# Side-chain replacements in a nanobody against a fungal DUF423-domain-containing protein

Target sequence: MDRETFWKIGASYGAAAVALGAFGAHGLKRHINDPARIANWNTAAHYQLIHAVVVLVAGDHPVAASLLTAGMTMFSGSIYALTLDPARFRFMGPITPLGGLLMIAGWVTLAFSKSGNATRAMRL

Starting nanobody, numbered sequentially along the chain: QVQLQESGGGLVQAGGSLRLSCAASGSTSGINFMGWYRQAPGKQRELVAAIDNNGTPYYANSVKGRFTISRDNAANTVYLQMNSLKPEDTAVYYCNVSIPEFAFFLTSYWGQGTQVTVSS

Predicted structure:
Amino acid sequence: MDRETFWKIGASYGAAAVALGAFGAHGLKRHINDPARIANWNTAAHYQLIHAVVVLVAGDHPVAASLLTAGMTMFSGSIYALTLDPARFRFMGPITPLGGLLMIAGWVTLAFSKSGNATRAMRL
Amino acid sequence: QVQLQESGGGLVQAGGSLRLSCAASGSTSGINFMGWYRQAPGKQRELVAAIDNNGTPYYANSVKGRFTISRDNAANTVYLQMNSLKPEDTAVYYCNVSIPEFAFFLTSYWGQGTQVTVSS
């Protein structure tokens, strides 16, 4: 995937995270009275927004951007599903920590490949 | 690794009262929610009451006004005072604690359950 594709993914996931966070704050409480499940939904939206920003700007690092995209999709997506219907989606329980490990791998990949964007920006 | 010790269940006549207790031990730092869930035969487990570390209570609509949850943070113990009990309150009651894990998502730890039976 190229830089423009990751830019679109990051922007789209960011918009979705804001919408899902607003739903967690206002709409979800009308359907779910379990405060721990609501807290987990809000964590999922928060982590999605943060990692969407990183993907938005990580176009020079496609391995890291891919790991972050897959990781946040698995982490936040599994939490949303488990919050809405824990009995139906209980098979997704292991997907959450695996998504977290992919997010960690994406951050570690960035830590070891830091020079691309800074070098290009300095030449402009 | 959190161990939960439940007590206080039993058999009671309709209109009676019971008090459930649950003490948490082990790696108890960072407990967020403490609470009680129940499961009647053939039904899904449902929230009865929860209380956060600031003392804010949350109740299922079916128990509001009859049940009172409280928490002793120094003892890591949660209590459920159940008054005006009805036969439909008959269930296994499970203590639950929620602890923040990776990325602050909450992981649940469960007690063994205690039977509450309300005869008509």

All structures and binding effects described here are computed, and none should be taken as an experimental result.

## 1. F33Q

F33Q, in CDR1, is predicted to bind worse than the starting nanobody. The phenylalanine rests against target P35 and A36, whereas glutamine reaches only P35, and binder A50 also loses touch with that proline. A flexible polar chain is probably a poor cover for these nonpolar residues, and F33 stays.

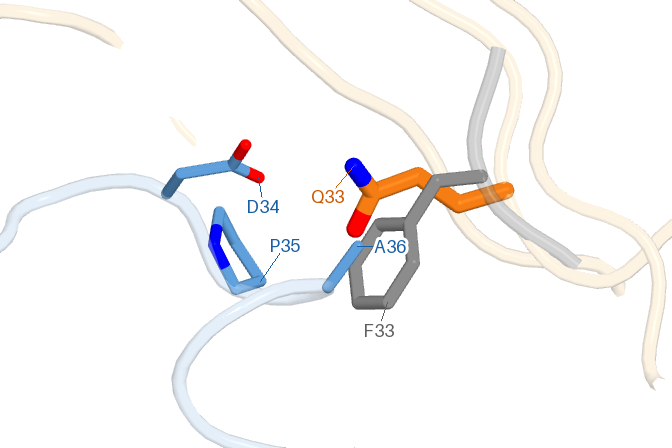
F33Q beside target D34, P35 and A36, with the old side chain gray, the new one orange and target residues blue. Throughout, dashed lines are the polar contacts of just the one model drawn; only those that persist from model to model count as bonds in the text.

## 2. S98R/F105Y

The CDR3 pair S98R/F105Y is predicted to be beneficial and becomes the best design so far. Serine only grazes target A36, but arginine lies against it and forms a salt bridge with target D34. Tyrosine keeps the contacts with target N40 and I79 while trading F75 for T96, and binder A50 leaves target P35. The new charge pair is a plausible source of the gain, although either replacement could contribute.

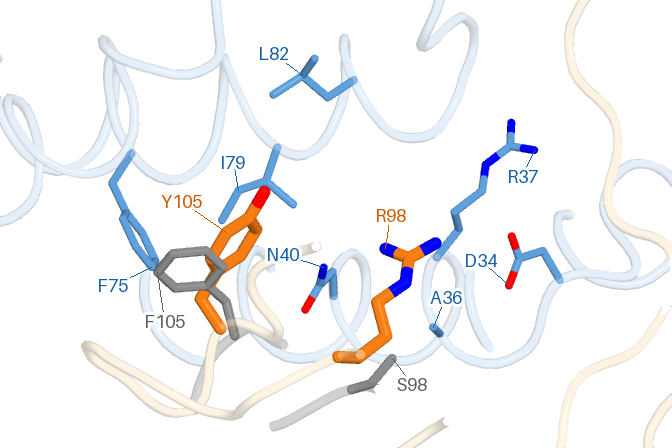
S98R and F105Y with target D34, A36, R37, N40, F75, I79 and L82.

## 3. Y105F/L106M

Y105F/L106M is predicted to bind far worse and is discarded. Beforehand, Y105 contacts target N40, I79 and T96, while L106 meets target A36 and N40 and hydrogen-bonds to the latter through its backbone. The variant cannot be placed reliably on the target, so its contacts cannot show which replacement is responsible.

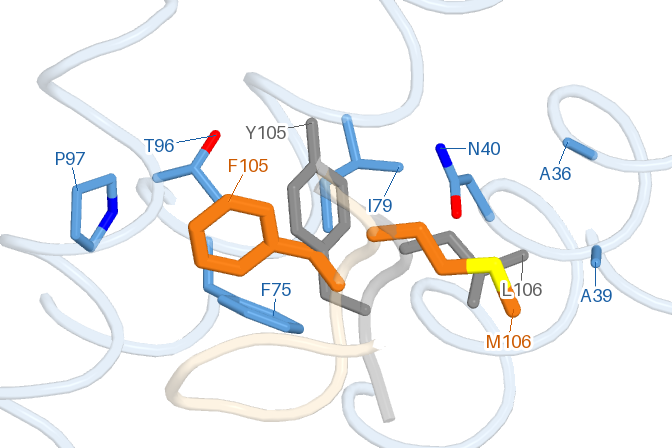
Y105F and L106M with target A36, A39, N40, F75, I79, T96 and P97.

## 4. S108D

Replacement S108D is predicted to be strongly deleterious, and serine is retained. This CDR3 residue has no consistent contact with the target, yet with aspartate the binding mode becomes uncertain. The contacts offer no explanation, though the added charge might disturb the loop's conformation.

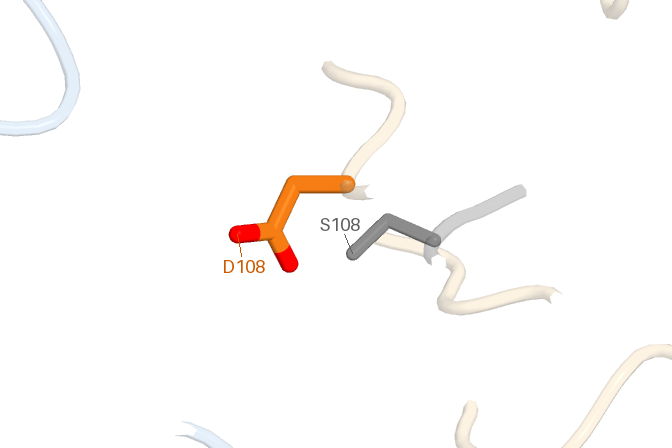
S108D, with no target residue near enough to be drawn.

## 5. F102N

F102N is predicted to destabilize the complex severely. The CDR3 phenylalanine covers target F75, G100 and I104, a nonpolar patch on the helices, and with asparagine no dependable arrangement emerges. A small amide probably cannot replace the ring's hydrophobic surface, so F102 is kept.

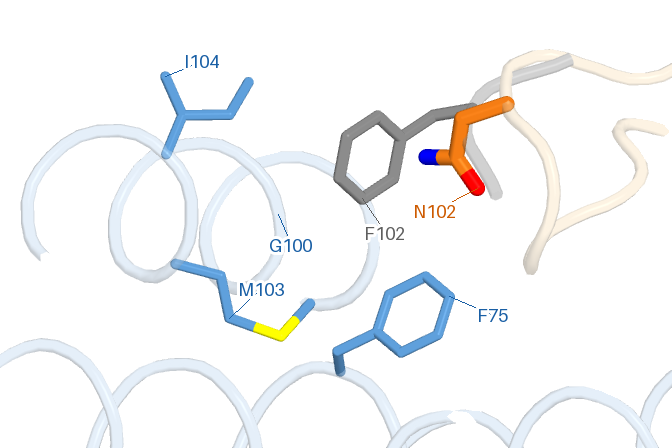
F102N, with the variant laid onto the earlier design's pose, near target F75, G100, M103 and I104.

## 6. E101T/A103L

With E101T/A103L, the nanobody is predicted to bind better, and both replacements are carried forward. Binder A103 touches target Y47 and F75; leucine contacts F75 and G100 and makes a backbone hydrogen bond to Y47. Meanwhile binder F102 gives up target G100, and binder Y105 gives up target N40.

The larger side chain may fill the nonpolar patch more fully. Neither glutamate nor threonine at 101 engages the target steadily, but an indirect benefit from removing the charge cannot be excluded.

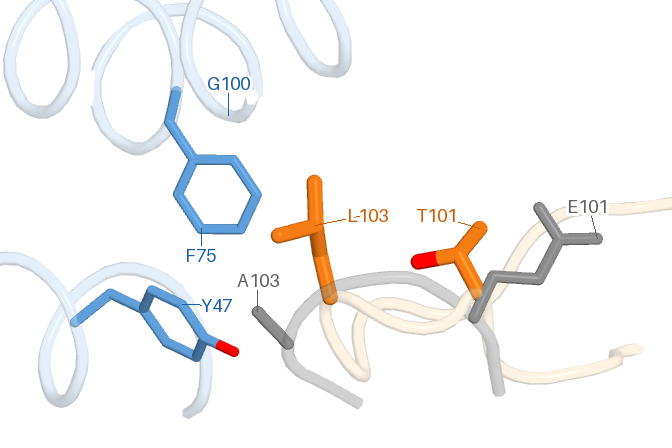
E101T and A103L with target Y47, F75 and G100.

## 7. L106M

On its own, L106M is predicted to bind much worse than the best design so far. The backbone hydrogen bond to target N40 survives, but methionine lies against N40 where leucine lay against A36. Framework residue Y37 of the binder also loses its close packing with target D34. Leucine's branched shape seems to seat the loop better, and it is retained. This replacement may also account for much of the loss in design 3.

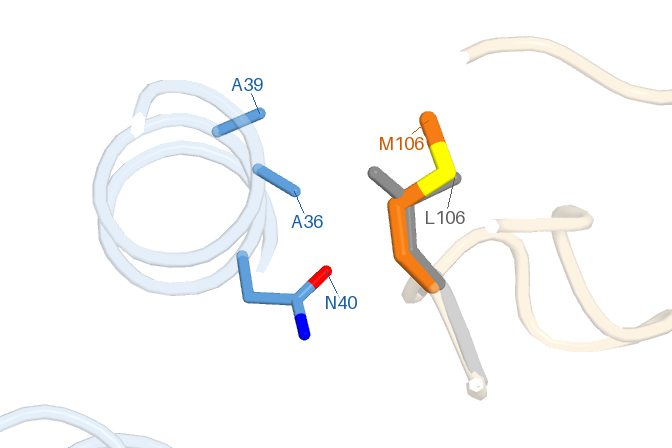
L106M beside target A36, A39 and N40.

## 8. F104G

F104G is predicted to stabilize the complex and gives the new best design so far. Phenylalanine and glycine both merely brush target T43 and Y47, so the contacts do not explain the gain. Glycine may let the backbone settle more comfortably between binder L103 and Y105, or simply remove bulk that contributes little.

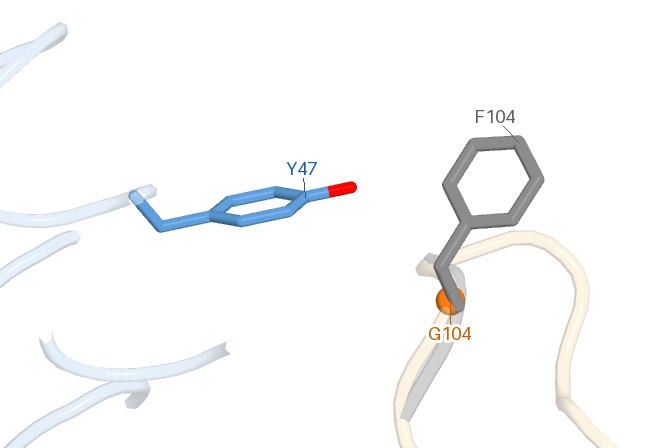
F104G beside target Y47.

## 9. F33H/Y58V

A large deleterious effect is predicted for F33H/Y58V, which is not adopted. Histidine keeps target P35 but loses A36, as glutamine did. In CDR2, Y58 rests on P35, whereas the shorter valine only skims target N33 and P35. Aromatic faces pair well with proline rings, and weakening the cover from both positions probably explains the loss, in unknown shares.

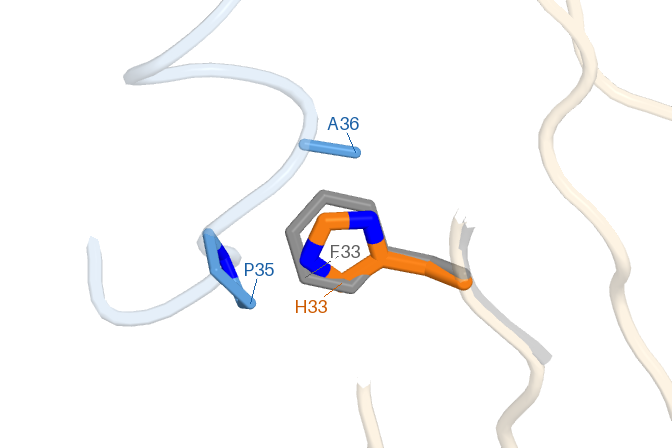
F33H beside target P35 and A36.

## 10. F33L/Y105R

F33L/Y105R is predicted to bind far worse and is set aside. It removes the ring over target P35 and A36 along with the tyrosine, which now contacts target F75, I79 and T96. The resulting complex is too uncertain to assign contacts. Placing a charge against that largely nonpolar surface could be costly, but the arginine is not tested alone.

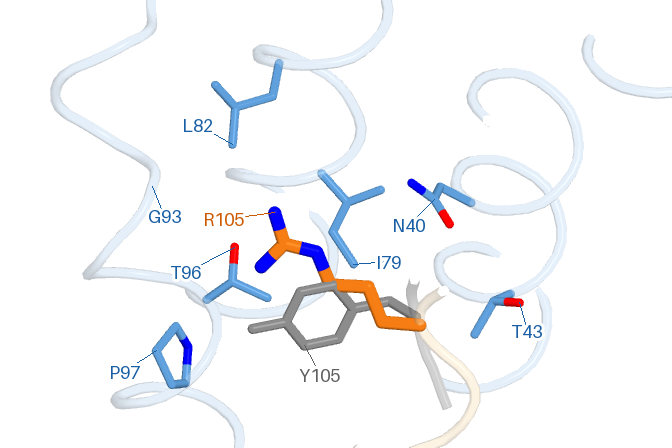
Y105R among target N40, T43, I79, L82, G93, T96 and P97.

## 11. F33L/G104L

The combination F33L/G104L is predicted to destabilize the complex and is dropped. L33 preserves the contacts with target P35 and A36, and L104, like glycine, hardly reaches target T43 and Y47. Binder L47, in the framework, loses target N33. Renewed bulk at 104 would fit the result of design 8, although leucine at 33 may also be a poorer match than a flat ring.

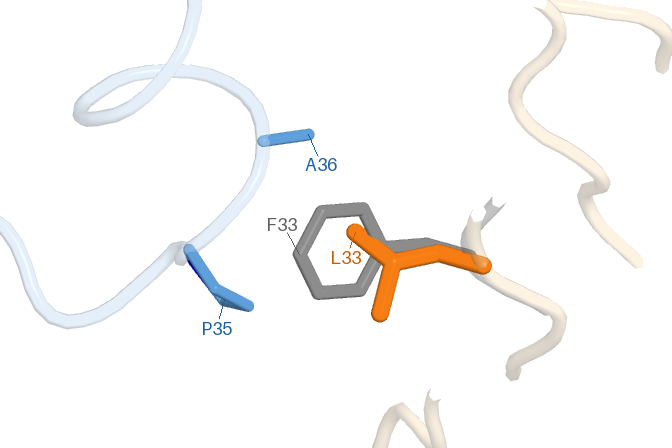
F33L beside target P35 and A36.

## 12. N54E/Y105F

N54E/Y105F is predicted to bind worse, leaving the best design so far unchanged. Position 54, in CDR2, makes no lasting target contact with either side chain. Phenylalanine at 105 meets the same target residues as tyrosine, namely F75, I79 and T96. The contacts therefore do not distinguish the lost hydroxyl from the added charge as the cause.

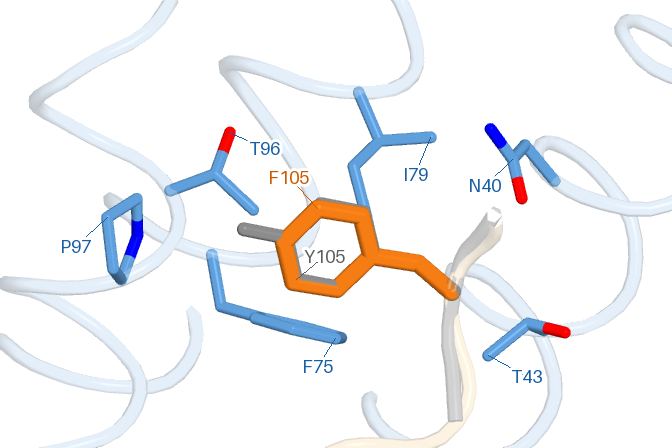
Y105F among target N40, T43, F75, I79, T96 and P97.

## 13. N54E/I99V

N54E/I99V is predicted to be neutral and is not carried forward. Neither binder position holds a steady contact with the target, before or after replacement. Unless the two effects cancel, E54 is tolerated, which points to removal of the tyrosine hydroxyl as the likelier cause of the loss in design 12.

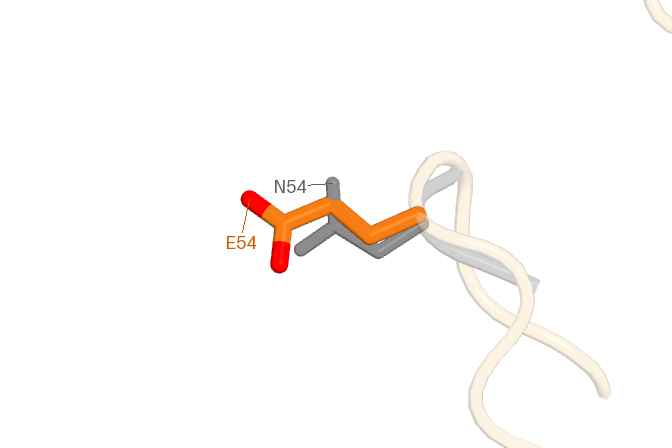
N54E, which has no target residue close enough to show.

## 14. Y105F/L106V

For Y105F/L106V, much worse binding is predicted, and the pair is rejected. No reliable placement remains to compare with the contacts of Y105 on the helices and of L106 with target A36 and N40. Valine is shorter and branches next to the backbone, so it may miss A36 or strain the hydrogen bond to N40, adding to any cost of F105.

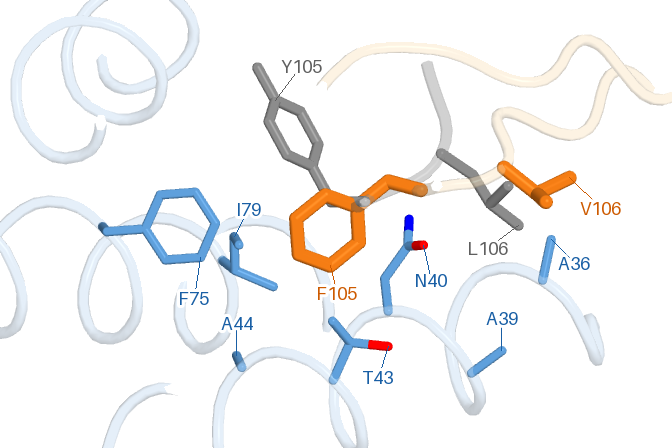
Y105F and L106V with target A36, A39, N40, T43, A44, F75 and I79.

## 15. Y105S/L106Q

Y105S/L106Q is predicted to destabilize the complex greatly, so Y105 and L106 remain. The variant's position on the target is unresolved. Serine lacks a ring to span target F75, I79 and T96, and glutamine brings a polar group to the site beside target A36. Losing hydrophobic surface at adjacent positions is a reasonable explanation.

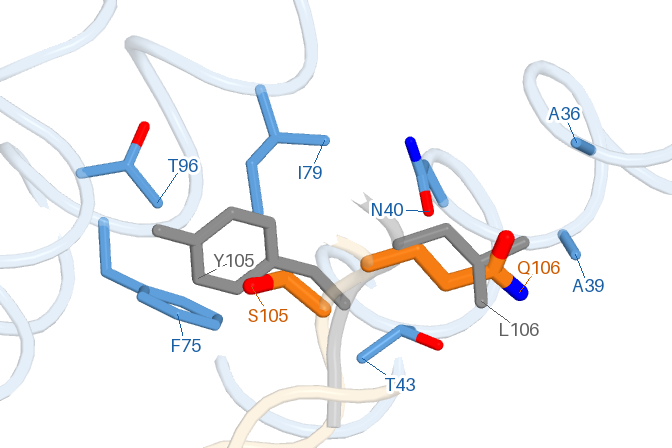
Y105S and L106Q with target A36, A39, N40, T43, F75, I79 and T96.

## 16. F33W/R98F

The pair F33W/R98F is predicted to be highly deleterious and is not kept. Tryptophan still covers target P35 and A36. F98 touches target D34, A36 and R37 but cannot form arginine's salt bridge, and binder L47 also loses D34. Nonpolar contact seems a poor substitute for pairing the aspartate's charge, though tryptophan's bulk may share the responsibility.

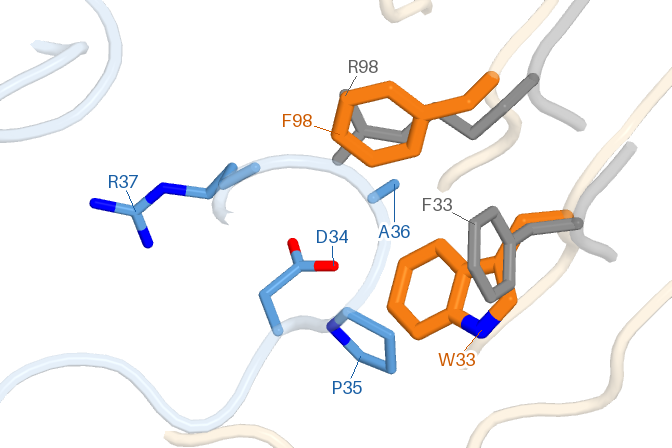
F33W and R98F with target D34, P35, A36 and R37.

## 17. Y58M/L103I

Y58M/L103I is predicted to bind far worse and is also discarded. M58 still contacts target P35, and I103 preserves both the backbone hydrogen bond to target Y47 and the contacts with F75 and G100. These unchanged partners leave the loss unexplained. The fit may depend on a flat ring at 58, on leucine's branching at 103, or on both.

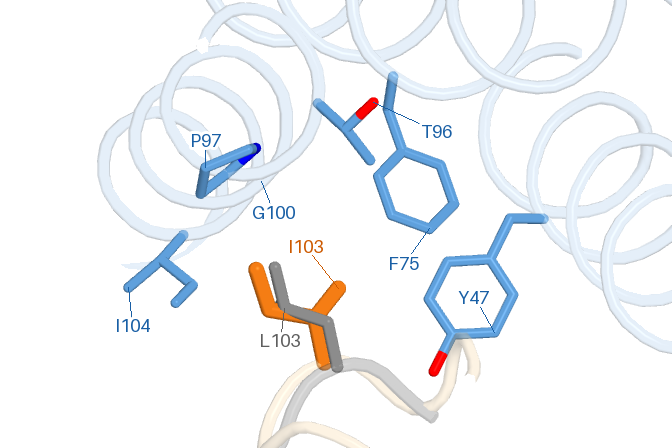
L103I among target Y47, F75, T96, P97, G100 and I104.

## What the predictions favor against this target

The best design overall is design 8, carrying S98R/E101T/A103L/F104G/F105Y. It is predicted to bind far better than the starting nanobody, with a confidently modelled interface.

Final sequence: QVQLQESGGGLVQAGGSLRLSCAASGSTSGINFMGWYRQAPGKQRELVAAIDNNGTPYYANSVKGRFTISRDNAANTVYLQMNSLKPEDTAVYYCNVRIPTFLGYLTSYWGQGTQVTVSS

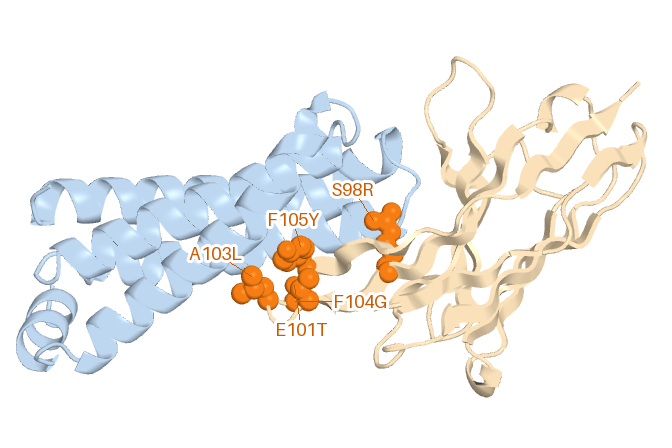
The final complex, with the target pale blue, the binder pale orange and the side chains that differ from the start as orange spheres.

Around target residues 33 to 36, the predictions favor polar partners for D34 and nonpolar cover for its neighbors. Binder R98 supplies the salt bridge and binder Y37 a hydrogen bond, while binder L47 lies against N33 and D34. Phenylalanine at binder position 33 covers P35 and A36, and tyrosine at 58 also meets P35.

Along the helices, the predictions favor hydrophobic CDR3 side chains of particular shapes. Binder L103 meets target F75 and G100, binder Y105 spans F75, I79 and T96, and binder L106 rests on A36. The backbones of the two leucines hydrogen-bond to target Y47 and N40, respectively. Glycine is preferred at binder position 104, and F102 is worth preserving, although it is not among the final design's main contacts.

The clearest replacements to avoid, each predicted to be deleterious alone, are F33Q, F102N, L106M and S108D. Evidence from paired replacements also argues against giving up R98, Y58, L103 or Y105, even for a chemically similar residue.